Engineer: The site on this HicB-like antitoxin domain from Secundilactobacillus mixes greasy strand residues with an arginine and several acidic side chains. How does an antibody Fv cover the greasy part while satisfying the charges?

The target sequence is MAQRLVYPAIFDPTVMINRVQITVPDVPGVKVMGTTNEQAAQKAAEAVGKELVKSNDELPVPSTPGELKTKPGQTVSFIVLDLDEYRK

The starting Fv is VH: EVQLVESGGGLVQPGGSLRLSCAASGYIFSFYFINWVRQAPGKGLEWVGDIFVSGGSANYNQNFKDRFTISRDKSKNTAYLQMNSLRAEDTAVYYCARGNDIAPGLNILGYWGQGTLVTVSS VL: DIQMTQSPSSLSASVGDRVTITCRASESIYGGYPSSYNWFQQKPGKAPKLLIYSASTLQSGVPSRFSGSGSGTDFTLTISSLQPEDFATYYCHQSSLNVAAFGQGTKVEIK

In silico complex, binder last:
Amino acid sequence: MAQRLVYPAIFDPTVMINRVQITVPDVPGVKVMGTTNEQAAQKAAEAVGKELVKSNDELPVPSTPGELKTKPGQTVSFIVLDLDEYRK
Amino acid sequence: EVQLVESGGGLVQPGGSLRLSCAASGYIFSFYFINWVRQAPGKGLEWVGDIFVSGGSANYNQNFKDRFTISRDKSKNTAYLQMNSLRAEDTAVYYCARGNDIAPGLNILGYWGQGTLVTVSS
Amino acid sequence: DIQMTQSPSSLSASVGDRVTITCRASESIYGGYPSSYNWFQQKPGKAPKLLIYSASTLQSGVPSRFSGSGSGTDFTLTISSLQPEDFATYYCHQSSLNVAAFGQGTKVEIK
Repeated sequence: MAQRLVYPAIFDPTVMINRVQITVPDVPGVKVMGTTNEQAAQKAAEAVGKELVKSNDELPVPSTPGELKTKPGQTVSFIVLDLDEYRK
Repeated sequence: EVQLVESGGGLVQPGGSLRLSCAASGYIFSFYFINWVRQAPGKGLEWVGDIFVSGGSANYNQNFKDRFTISRDKSKNTAYLQMNSLRAEDTAVYYCARGNDIAPGLNILGYWGQGTLVTVSS
Repeated sequence: DIQMTQSPSSLSASVGDRVTITCRASESIYGGYPSSYNWFQQKPGKAPKLLIYSASTLQSGVPSRFSGSGSGTDFTLTISSLQPEDFATYYCHQSSLNVAAFGQGTKVEIK
């Protein structure tokens, strides 16, 4: 059974100096802020994992990167997680 | 500075076992994949498998799936490649590699160790 | 399984030449997961060095004479003006969440 999940995400360094905001369009409600891309990505993975384990619904299907709309200064990358890390 | 250092290579007889180590430093170990890639003398690169360090899930090239196991110890910042039932064709330099900073979730091999030589010979 | 086929296997070129290496993937999307298409340079006795990722994005510190292009299953690495330090073996690579594969390599030799 595949437990590794990936979702495209919008990385935005323009919201606040020396910070990176991440949103995950396929998992509504996930918006996090970090001091580096790595820290922000970790927080996003935790937020996605915690959100997705709340229900027995089918997991959101990841969008392709080209489907995400971005503004100048934003980039698209990916959030990876092992969903089982967030199950109790 | 990101550093990856492989160790544990050496001479082993066919049918033997060997465990390689990949010691990581200079970054947060759990955020990234670690990949194992090998290269036989005079040959090209061959992907062996990877591990997502945070959750510990591993994937393998189907050619090695039955004989090789990838694991890690997060407290030691170290990934491992356990190789069993070794054959002469497993003779190679074994590298570990980590994803780059820009797209960590795509497992792009931006950082490499120096490699460790495994020789399988009678 | 993904197979990556490079062409040519080797080539001879002079300093200043434009060099083009192509790579064909057997599949462009594996198992529904996104993929990255990457290029590596390797010199004898050294670990590979990432040049290009995501088909066309230049890795930090890589000279602008290197470029990548392609879509679908066909990808190209171009060196616009070959320099003495560019004589090496080049590998294409596909990575995704569940699988990775390298091409067989292209050795670029001095003419």

Analyst: Every structure and binding verdict here comes from computation, not experiment. Numbering runs sequentially along each chain, without an antibody scheme. Binder residues carry VH or VL, and unlabelled residues are the target's.

Engineer: In VH A58T/N100F, the alanine grazes R4 and the asparagine has no steady contact. Is the mutant positive, negative or null for predicted affinity?

Analyst: Positive, most likely, and it becomes the incumbent. VH T58 still only grazes R4 and VH F100 finds no steady partner, so contacts don't explain the gain.

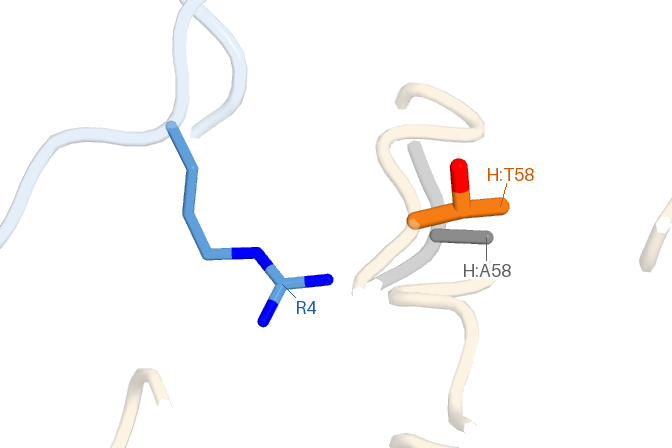
VH A58T beside R4, with the old side chain gray, the new one orange and target residues blue. Dashes in these pictures mark polar contacts in a single prediction; only those that persist from model to model count as bonds in the text.

Engineer: VH G105A/VL P34L replaces a glycine brushing F78 and V80 and a proline resting on F78. Does predicted binding improve?

Analyst: Yes, greatly, and both changes stay. VH A105 packs against S77 and F78, while VL L34 keeps the F78 contact. VH S30 gains a hydrogen bond to Q42, and the VH G55 backbone switches from D82 to E85. Fuller nonpolar cover of F78 may be the reason.

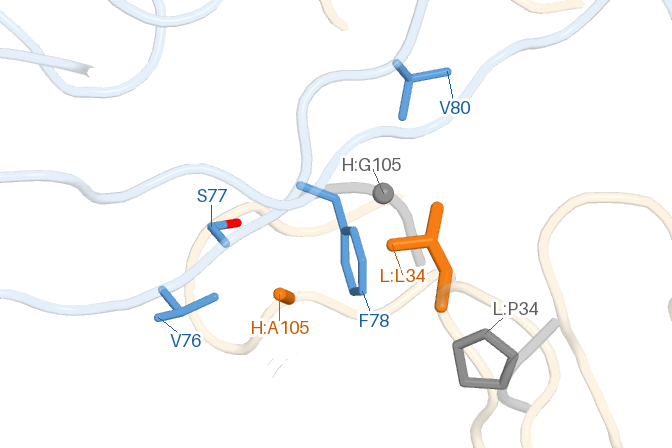
VH G105A/VL P34L near S77, F78 and V80, with the old binder laid onto the new pose.

Engineer: Take VH Y32H/F33I/I51W. The tyrosine packs and hydrogen-bonds with E38, the phenylalanine lies against R4 and V80, and the isoleucine skims R4. Stronger or weaker?

Analyst: Predicted to be much weaker. The pose shifts, VH H32 loses E38, and VH I33 and VH W51 only skim R4. Giving up two aromatic contacts probably hurts.

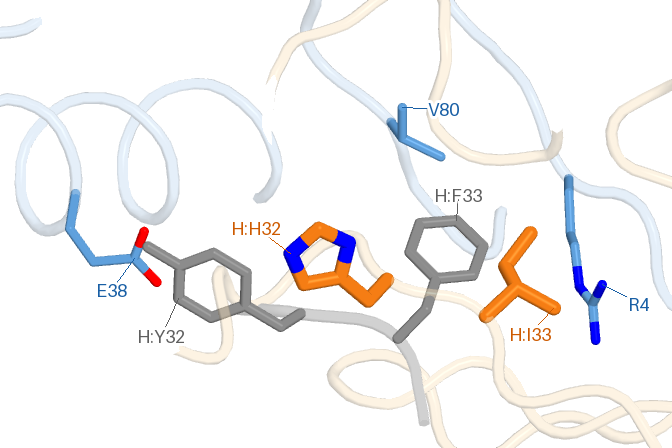
VH Y32H/F33I with R4, E38 and V80.

Engineer: How does VH F33H/A105T compare with the incumbent? The old residues touch R4 and V80, and S77 and F78, respectively.

Analyst: It falls far short in prediction, with no reliable binding pose. Both changes bring polar atoms to nonpolar contacts, a plausible cost.

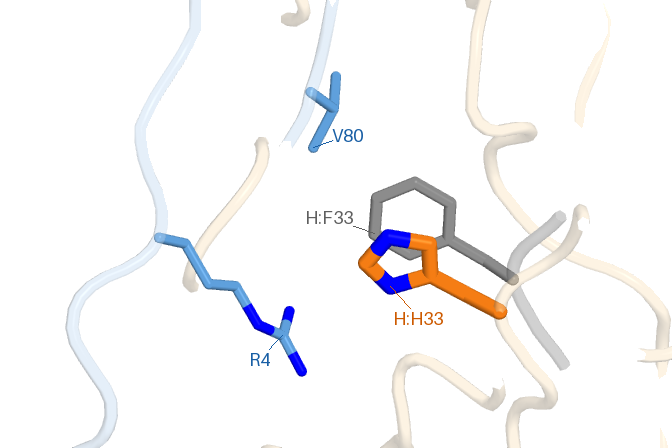
VH F33H with R4 and V80.

Engineer: Rate VH I28L/F31V/VL G32S. The isoleucine brushes E38 and Q42, the phenylalanine packs against those and A41, and the glycine has no steady partner.

Analyst: Positive in prediction, and all three carry forward. VH L28 packs against E38 and Q42 and bonds to E38 through its backbone. VH V31 retains E38 and Q42, while VL S32 stays uninvolved. Perhaps the loop sits better on this helix, though no single change can take credit.

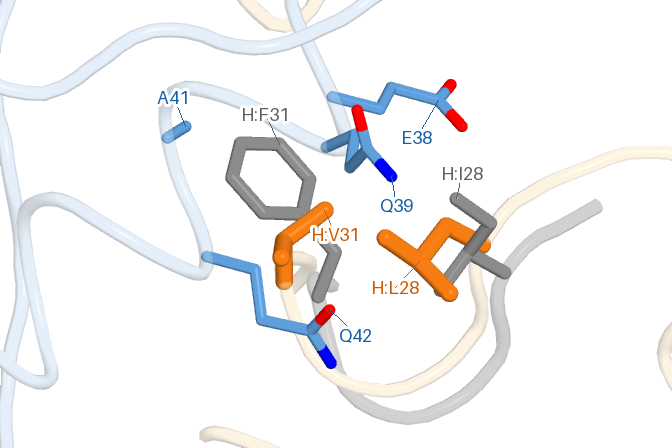
VH I28L/F31V with E38, A41 and Q42.

Engineer: Does VH F33Y/I51W improve binding? The phenylalanine covers R4 and V80, and the isoleucine hardly reaches R4.

Analyst: No, predicted binding declines sharply. The pose moves, both new residues merely graze R4, and VH L28 and VH S30 lose Q42. The hydroxyl or the bulky tryptophan may not fit.

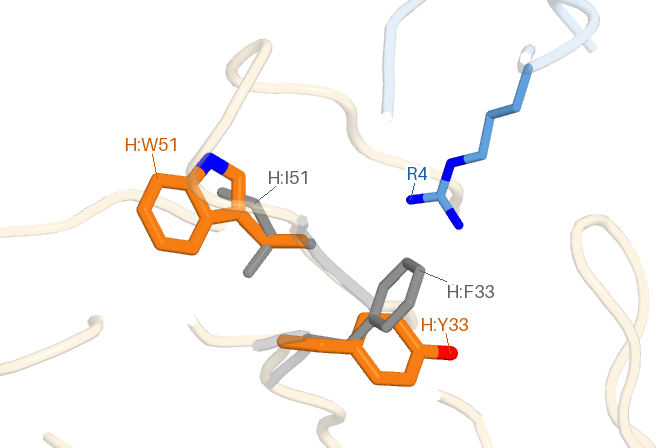
VH F33Y/I51W near R4, with the old binder laid onto the new pose.

Engineer: In VH L28I/S54E, the leucine holds E38 and Q42, and the serine hydrogen-bonds to E85. Does this strengthen or weaken binding?

Analyst: It is predicted to weaken it greatly. VH I28 keeps E38 and trades Q42 for Q39. VH E54 bonds to Y86 and the D82 backbone, but sits near D82's negative charge, and the VH G55 bond to E85 goes. Repulsion may outweigh the new bonds.

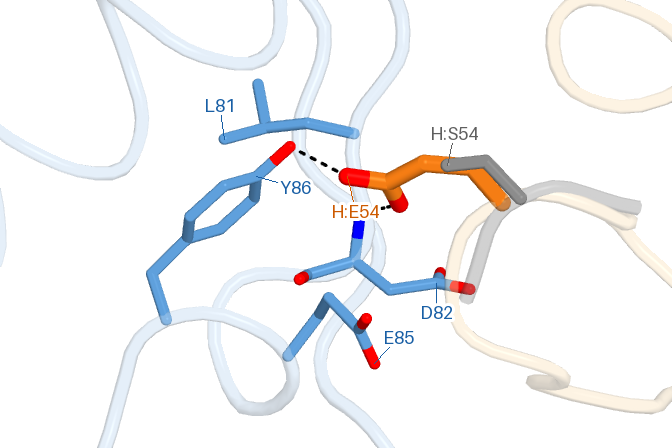
VH S54E among L81, D82, E85 and Y86.

Engineer: How does VH Y27D/D50E compare? The tyrosine just reaches E38, and the aspartate forms a salt bridge with R4.

Analyst: Its predicted affinity is far lower. VH E50 keeps the bridge, but VH D27 has no steady contact, VH L28 loses its E38 bond and VH F33 loses V80. The longer acid or the missing ring may displace neighbors.

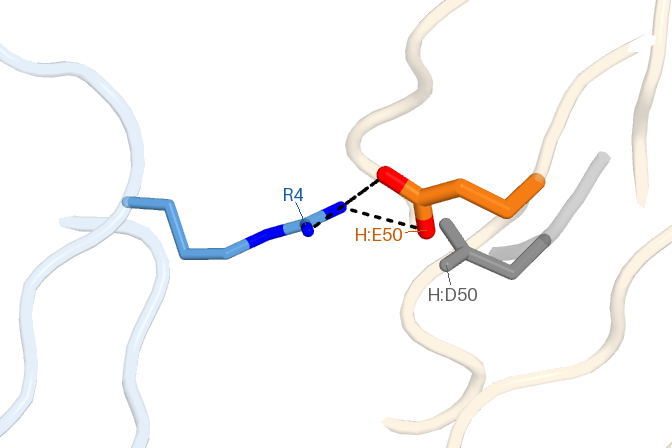
VH D50E beside R4.

Engineer: Rate VH Y27W/VL L97F. The tyrosine grazes E38, while the leucine packs against R4 and V6 and bonds to R4 through its backbone.

Analyst: Strongly negative, most likely. VL F97 preserves those contacts and VH W27 makes no steady one. The VH K74 salt bridge to E85 and VH I102 packing on N37 disappear, so the extra bulk may act indirectly.

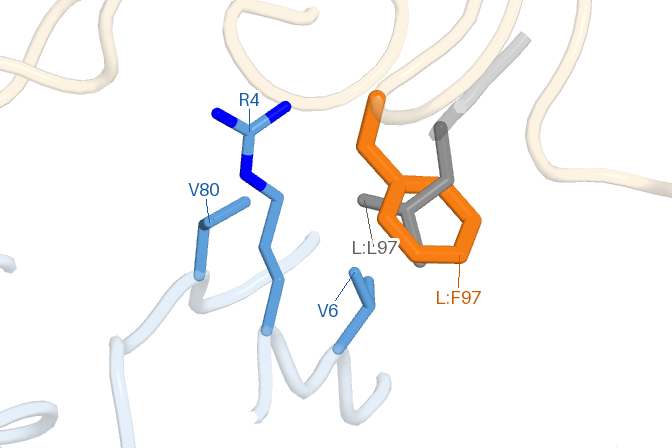
VL L97F with R4, V6 and V80.

Engineer: VH D50Y/G56S/A103L alters the R4 salt bridge, a glycine whose backbone bonds to D82, and an alanine brushing F11 and S77. Is binding better?

Analyst: No, it is predicted to be far worse, and no dependable pose emerges. Tyrosine cannot balance R4's charge, which is one possible cause.

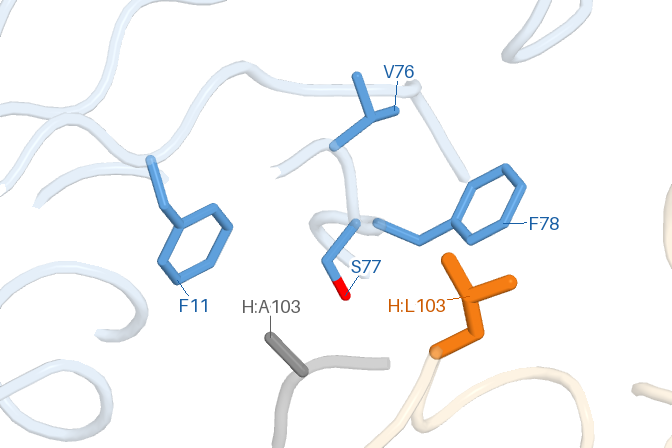
VH A103L near F11, S77 and F78, with the mutant laid onto the earlier design's pose.

Engineer: Consider VH L28N/F52I/S57M. The leucine touches E38 and Q42, the phenylalanine touches V80 and L81, and the serine hydrogen-bonds to R4 and D82. Stronger or weaker?

Analyst: Predicted to be far weaker, with the pose left uncertain. Methionine lacks serine's bonding hydroxyl, and two packing residues change too, so several losses may add up.

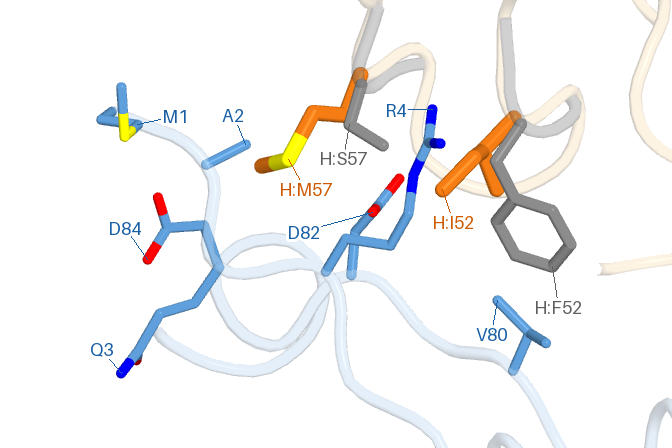
VH F52I/S57M near R4, V80 and D82, with the mutant laid onto the earlier design's pose.

Engineer: How does VH A103N/P104L compare? Both old residues skim S77, and the alanine also skims F11.

Analyst: It outperforms the incumbent in prediction and replaces it. VH N103 hydrogen-bonds to N37, while VH L104 has no steady contact. VH F100 now packs against V80, and VH A105 against F78. The amide pairing may help, as may freeing the loop from proline.

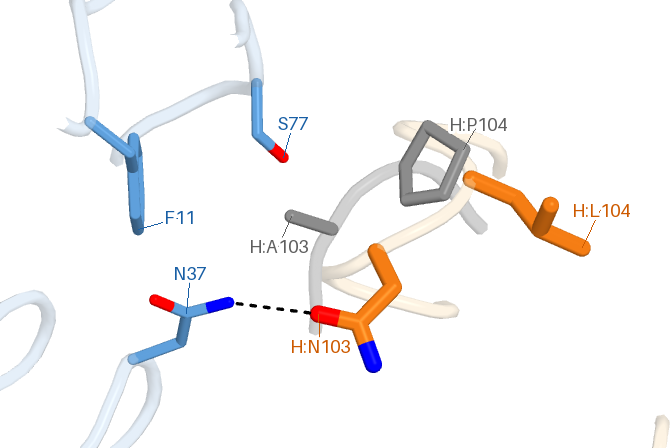
VH A103N/P104L with F11, N37 and S77.

Engineer: Rate VL Y33M/L34F. The tyrosine contacts V6, P62 and F78 and bonds to the P62 backbone, and the leucine contacts F78.

Analyst: Null, most likely, so the incumbent stays. VL M33 keeps the packing without the bond. VL F34 adds V6 and V80, but VH F100 loses V80. Gains and losses may cancel.

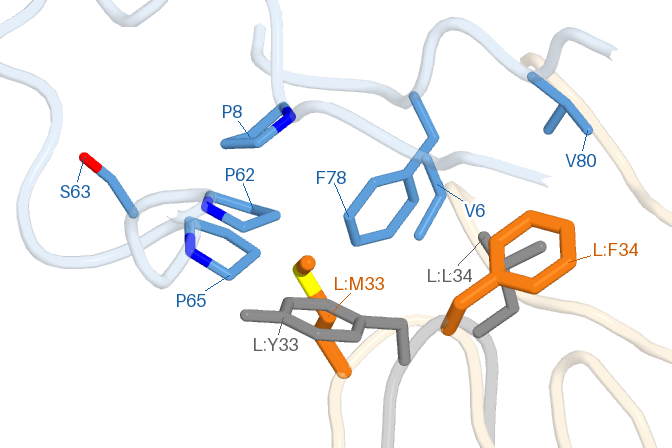
VL Y33M/L34F with V6, P62, F78 and V80.

Engineer: In VH Y27N/V31N/S54K, the old residues respectively brush E38, pack against Q42 and bond to E85. Does binding improve?

Analyst: No, predicted binding drops steeply. VH K54 forms a salt bridge with E85, but neither asparagine makes firm contact, and VH L28 loses E38 and Q42. The bridge apparently cannot offset losing the helix.

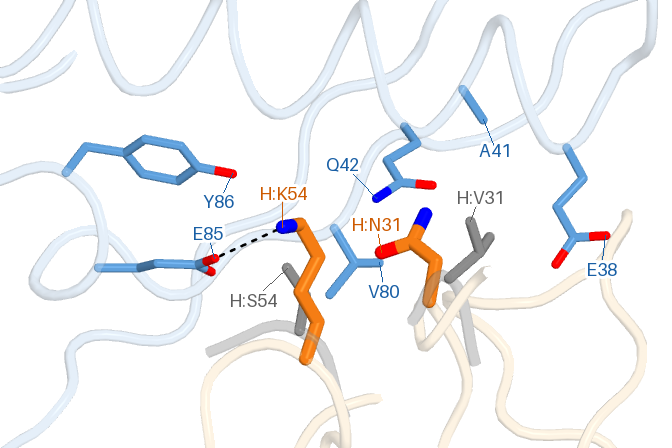
VH V31N/S54K with Q42, V80 and E85.

Engineer: VH Y27L/L28M replaces the tyrosine grazing E38 and the leucine holding E38 and Q42. Stronger or weaker?

Analyst: Predicted to be much weaker. VH L27 still grazes E38, but VH M28 has no steady contact. Hydrophobicity alone seems insufficient here, and the tyrosine may support the loop's shape.

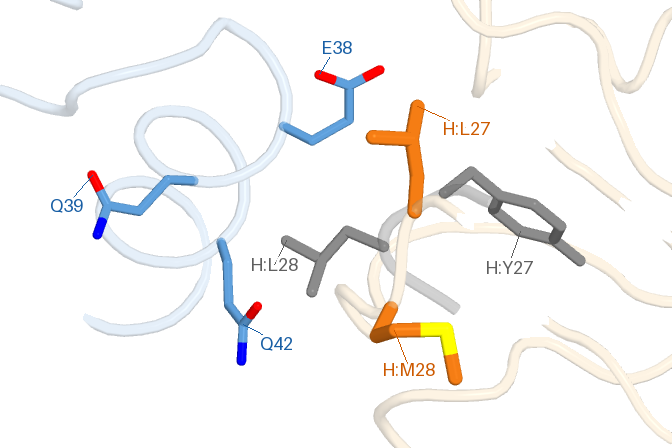
VH Y27L/L28M with E38, Q39 and Q42.

Engineer: How does VH Y32N/F52L/S54T compare? The tyrosine bonds to E38, the phenylalanine covers V80 and L81, and the serine bonds to E85.

Analyst: It falls well short in predicted affinity. VH L52 keeps its packing and adds R4 and D82, but VH N32 loses E38, VH T54 hardly reaches E85, and the VH G55 bond goes. Those acids losing partners probably matters more.

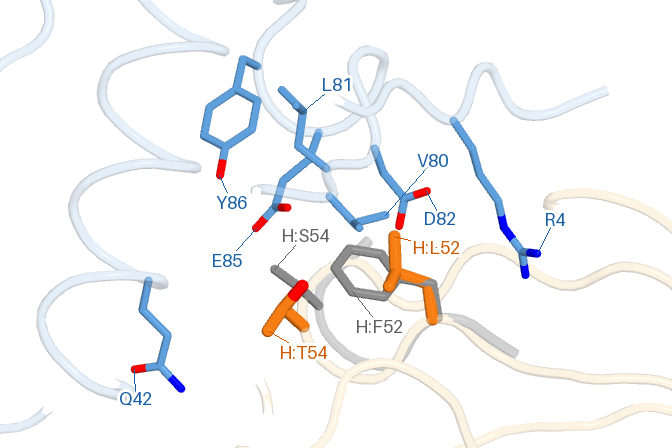
VH F52L/S54T with R4, V80, L81, D82 and E85.

Engineer: Rate VH Y27R/D50S, where the tyrosine skims E38 and the aspartate pairs with R4.

Analyst: Strongly negative in prediction, with no trustworthy pose. Losing R4's countercharge or the tyrosine ring could each be responsible.

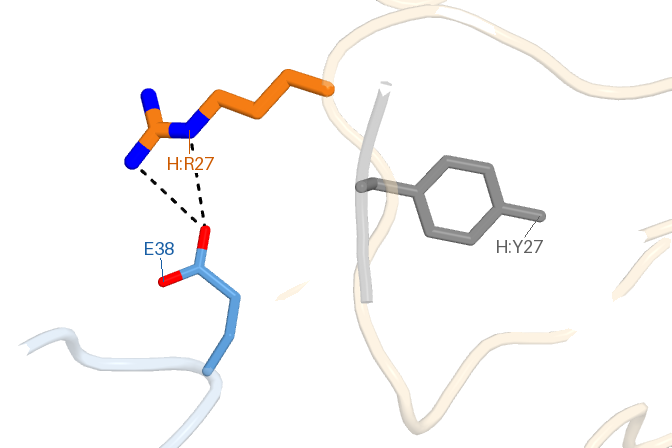
VH Y27R near E38.

Engineer: Does VH L28I/VL L34I improve binding? The first leucine holds E38 and Q42, and the second rests on F78.

Analyst: No, predicted binding is on a par, and the incumbent stays. VH I28 keeps its E38 contacts and swaps Q42 for Q39, while VL I34 keeps F78. Similar side chains seem tolerated, which points to VH S54E as the likelier liability in VH L28I/S54E.

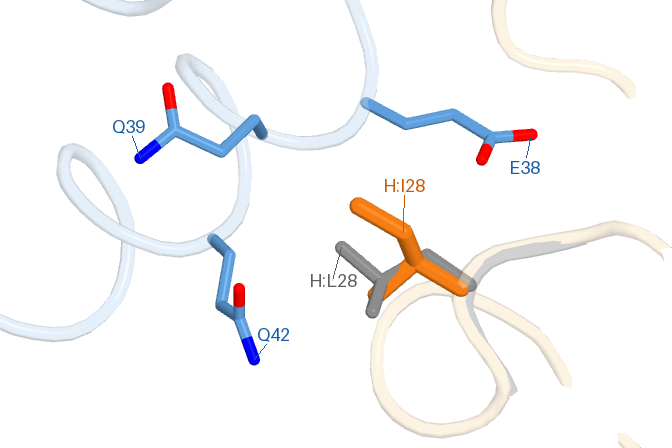
VH L28I with E38, Q39 and Q42.

Engineer: Which design comes out best overall?

Analyst: The one carrying VH I28L/F31V/A58T/N100F/A103N/P104L/G105A and VL G32S/P34L. It is predicted to bind far better than the start, with a confidently modelled interface.

Its sequence is VH: EVQLVESGGGLVQPGGSLRLSCAASGYLFSVYFINWVRQAPGKGLEWVGDIFVSGGSTNYNQNFKDRFTISRDKSKNTAYLQMNSLRAEDTAVYYCARGFDINLALNILGYWGQGTLVTVSS VL: DIQMTQSPSSLSASVGDRVTITCRASESIYGSYLSSYNWFQQKPGKAPKLLIYSASTLQSGVPSRFSGSGSGTDFTLTISSLQPEDFATYYCHQSSLNVAAFGQGTKVEIK

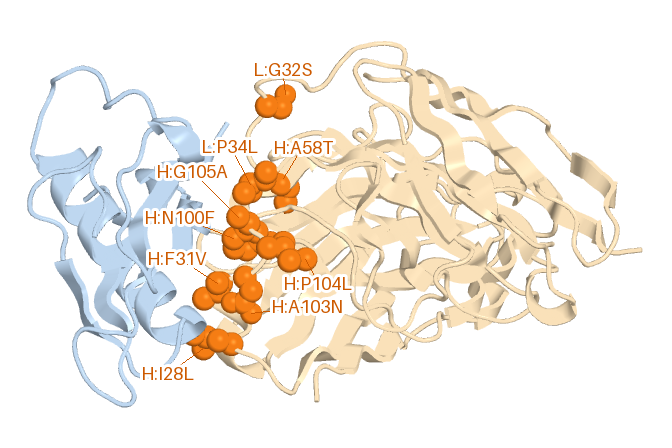
The whole final complex, target pale blue and binder pale orange, with side chains that differ from the start as orange spheres.

Engineer: What does this target want from a binder?

Analyst: The predictions favor nonpolar cover over V6, F78, V80 and L81, from VH F33, VH F52, VH F100, VH A105, VL Y33, VL L34 and VL L97. VL position 34 appears to accept several hydrophobic shapes.

Around that patch, they favor well-placed polar partners: the short acid VH D50 for R4, the VH S57 hydroxyl for R4 and D82, and VH S54 and VH K74 for E85. On the helix, they favor leucine or isoleucine at VH position 28, VH Y32 for E38, VH S30 for Q42 and the VH N103 amide for N37.

They argue against an added acid near D82 and against replacing VH F33, VH D50 or even the lightly contacting VH Y27. Every mutant altering those three fares far worse in prediction, though always alongside other changes.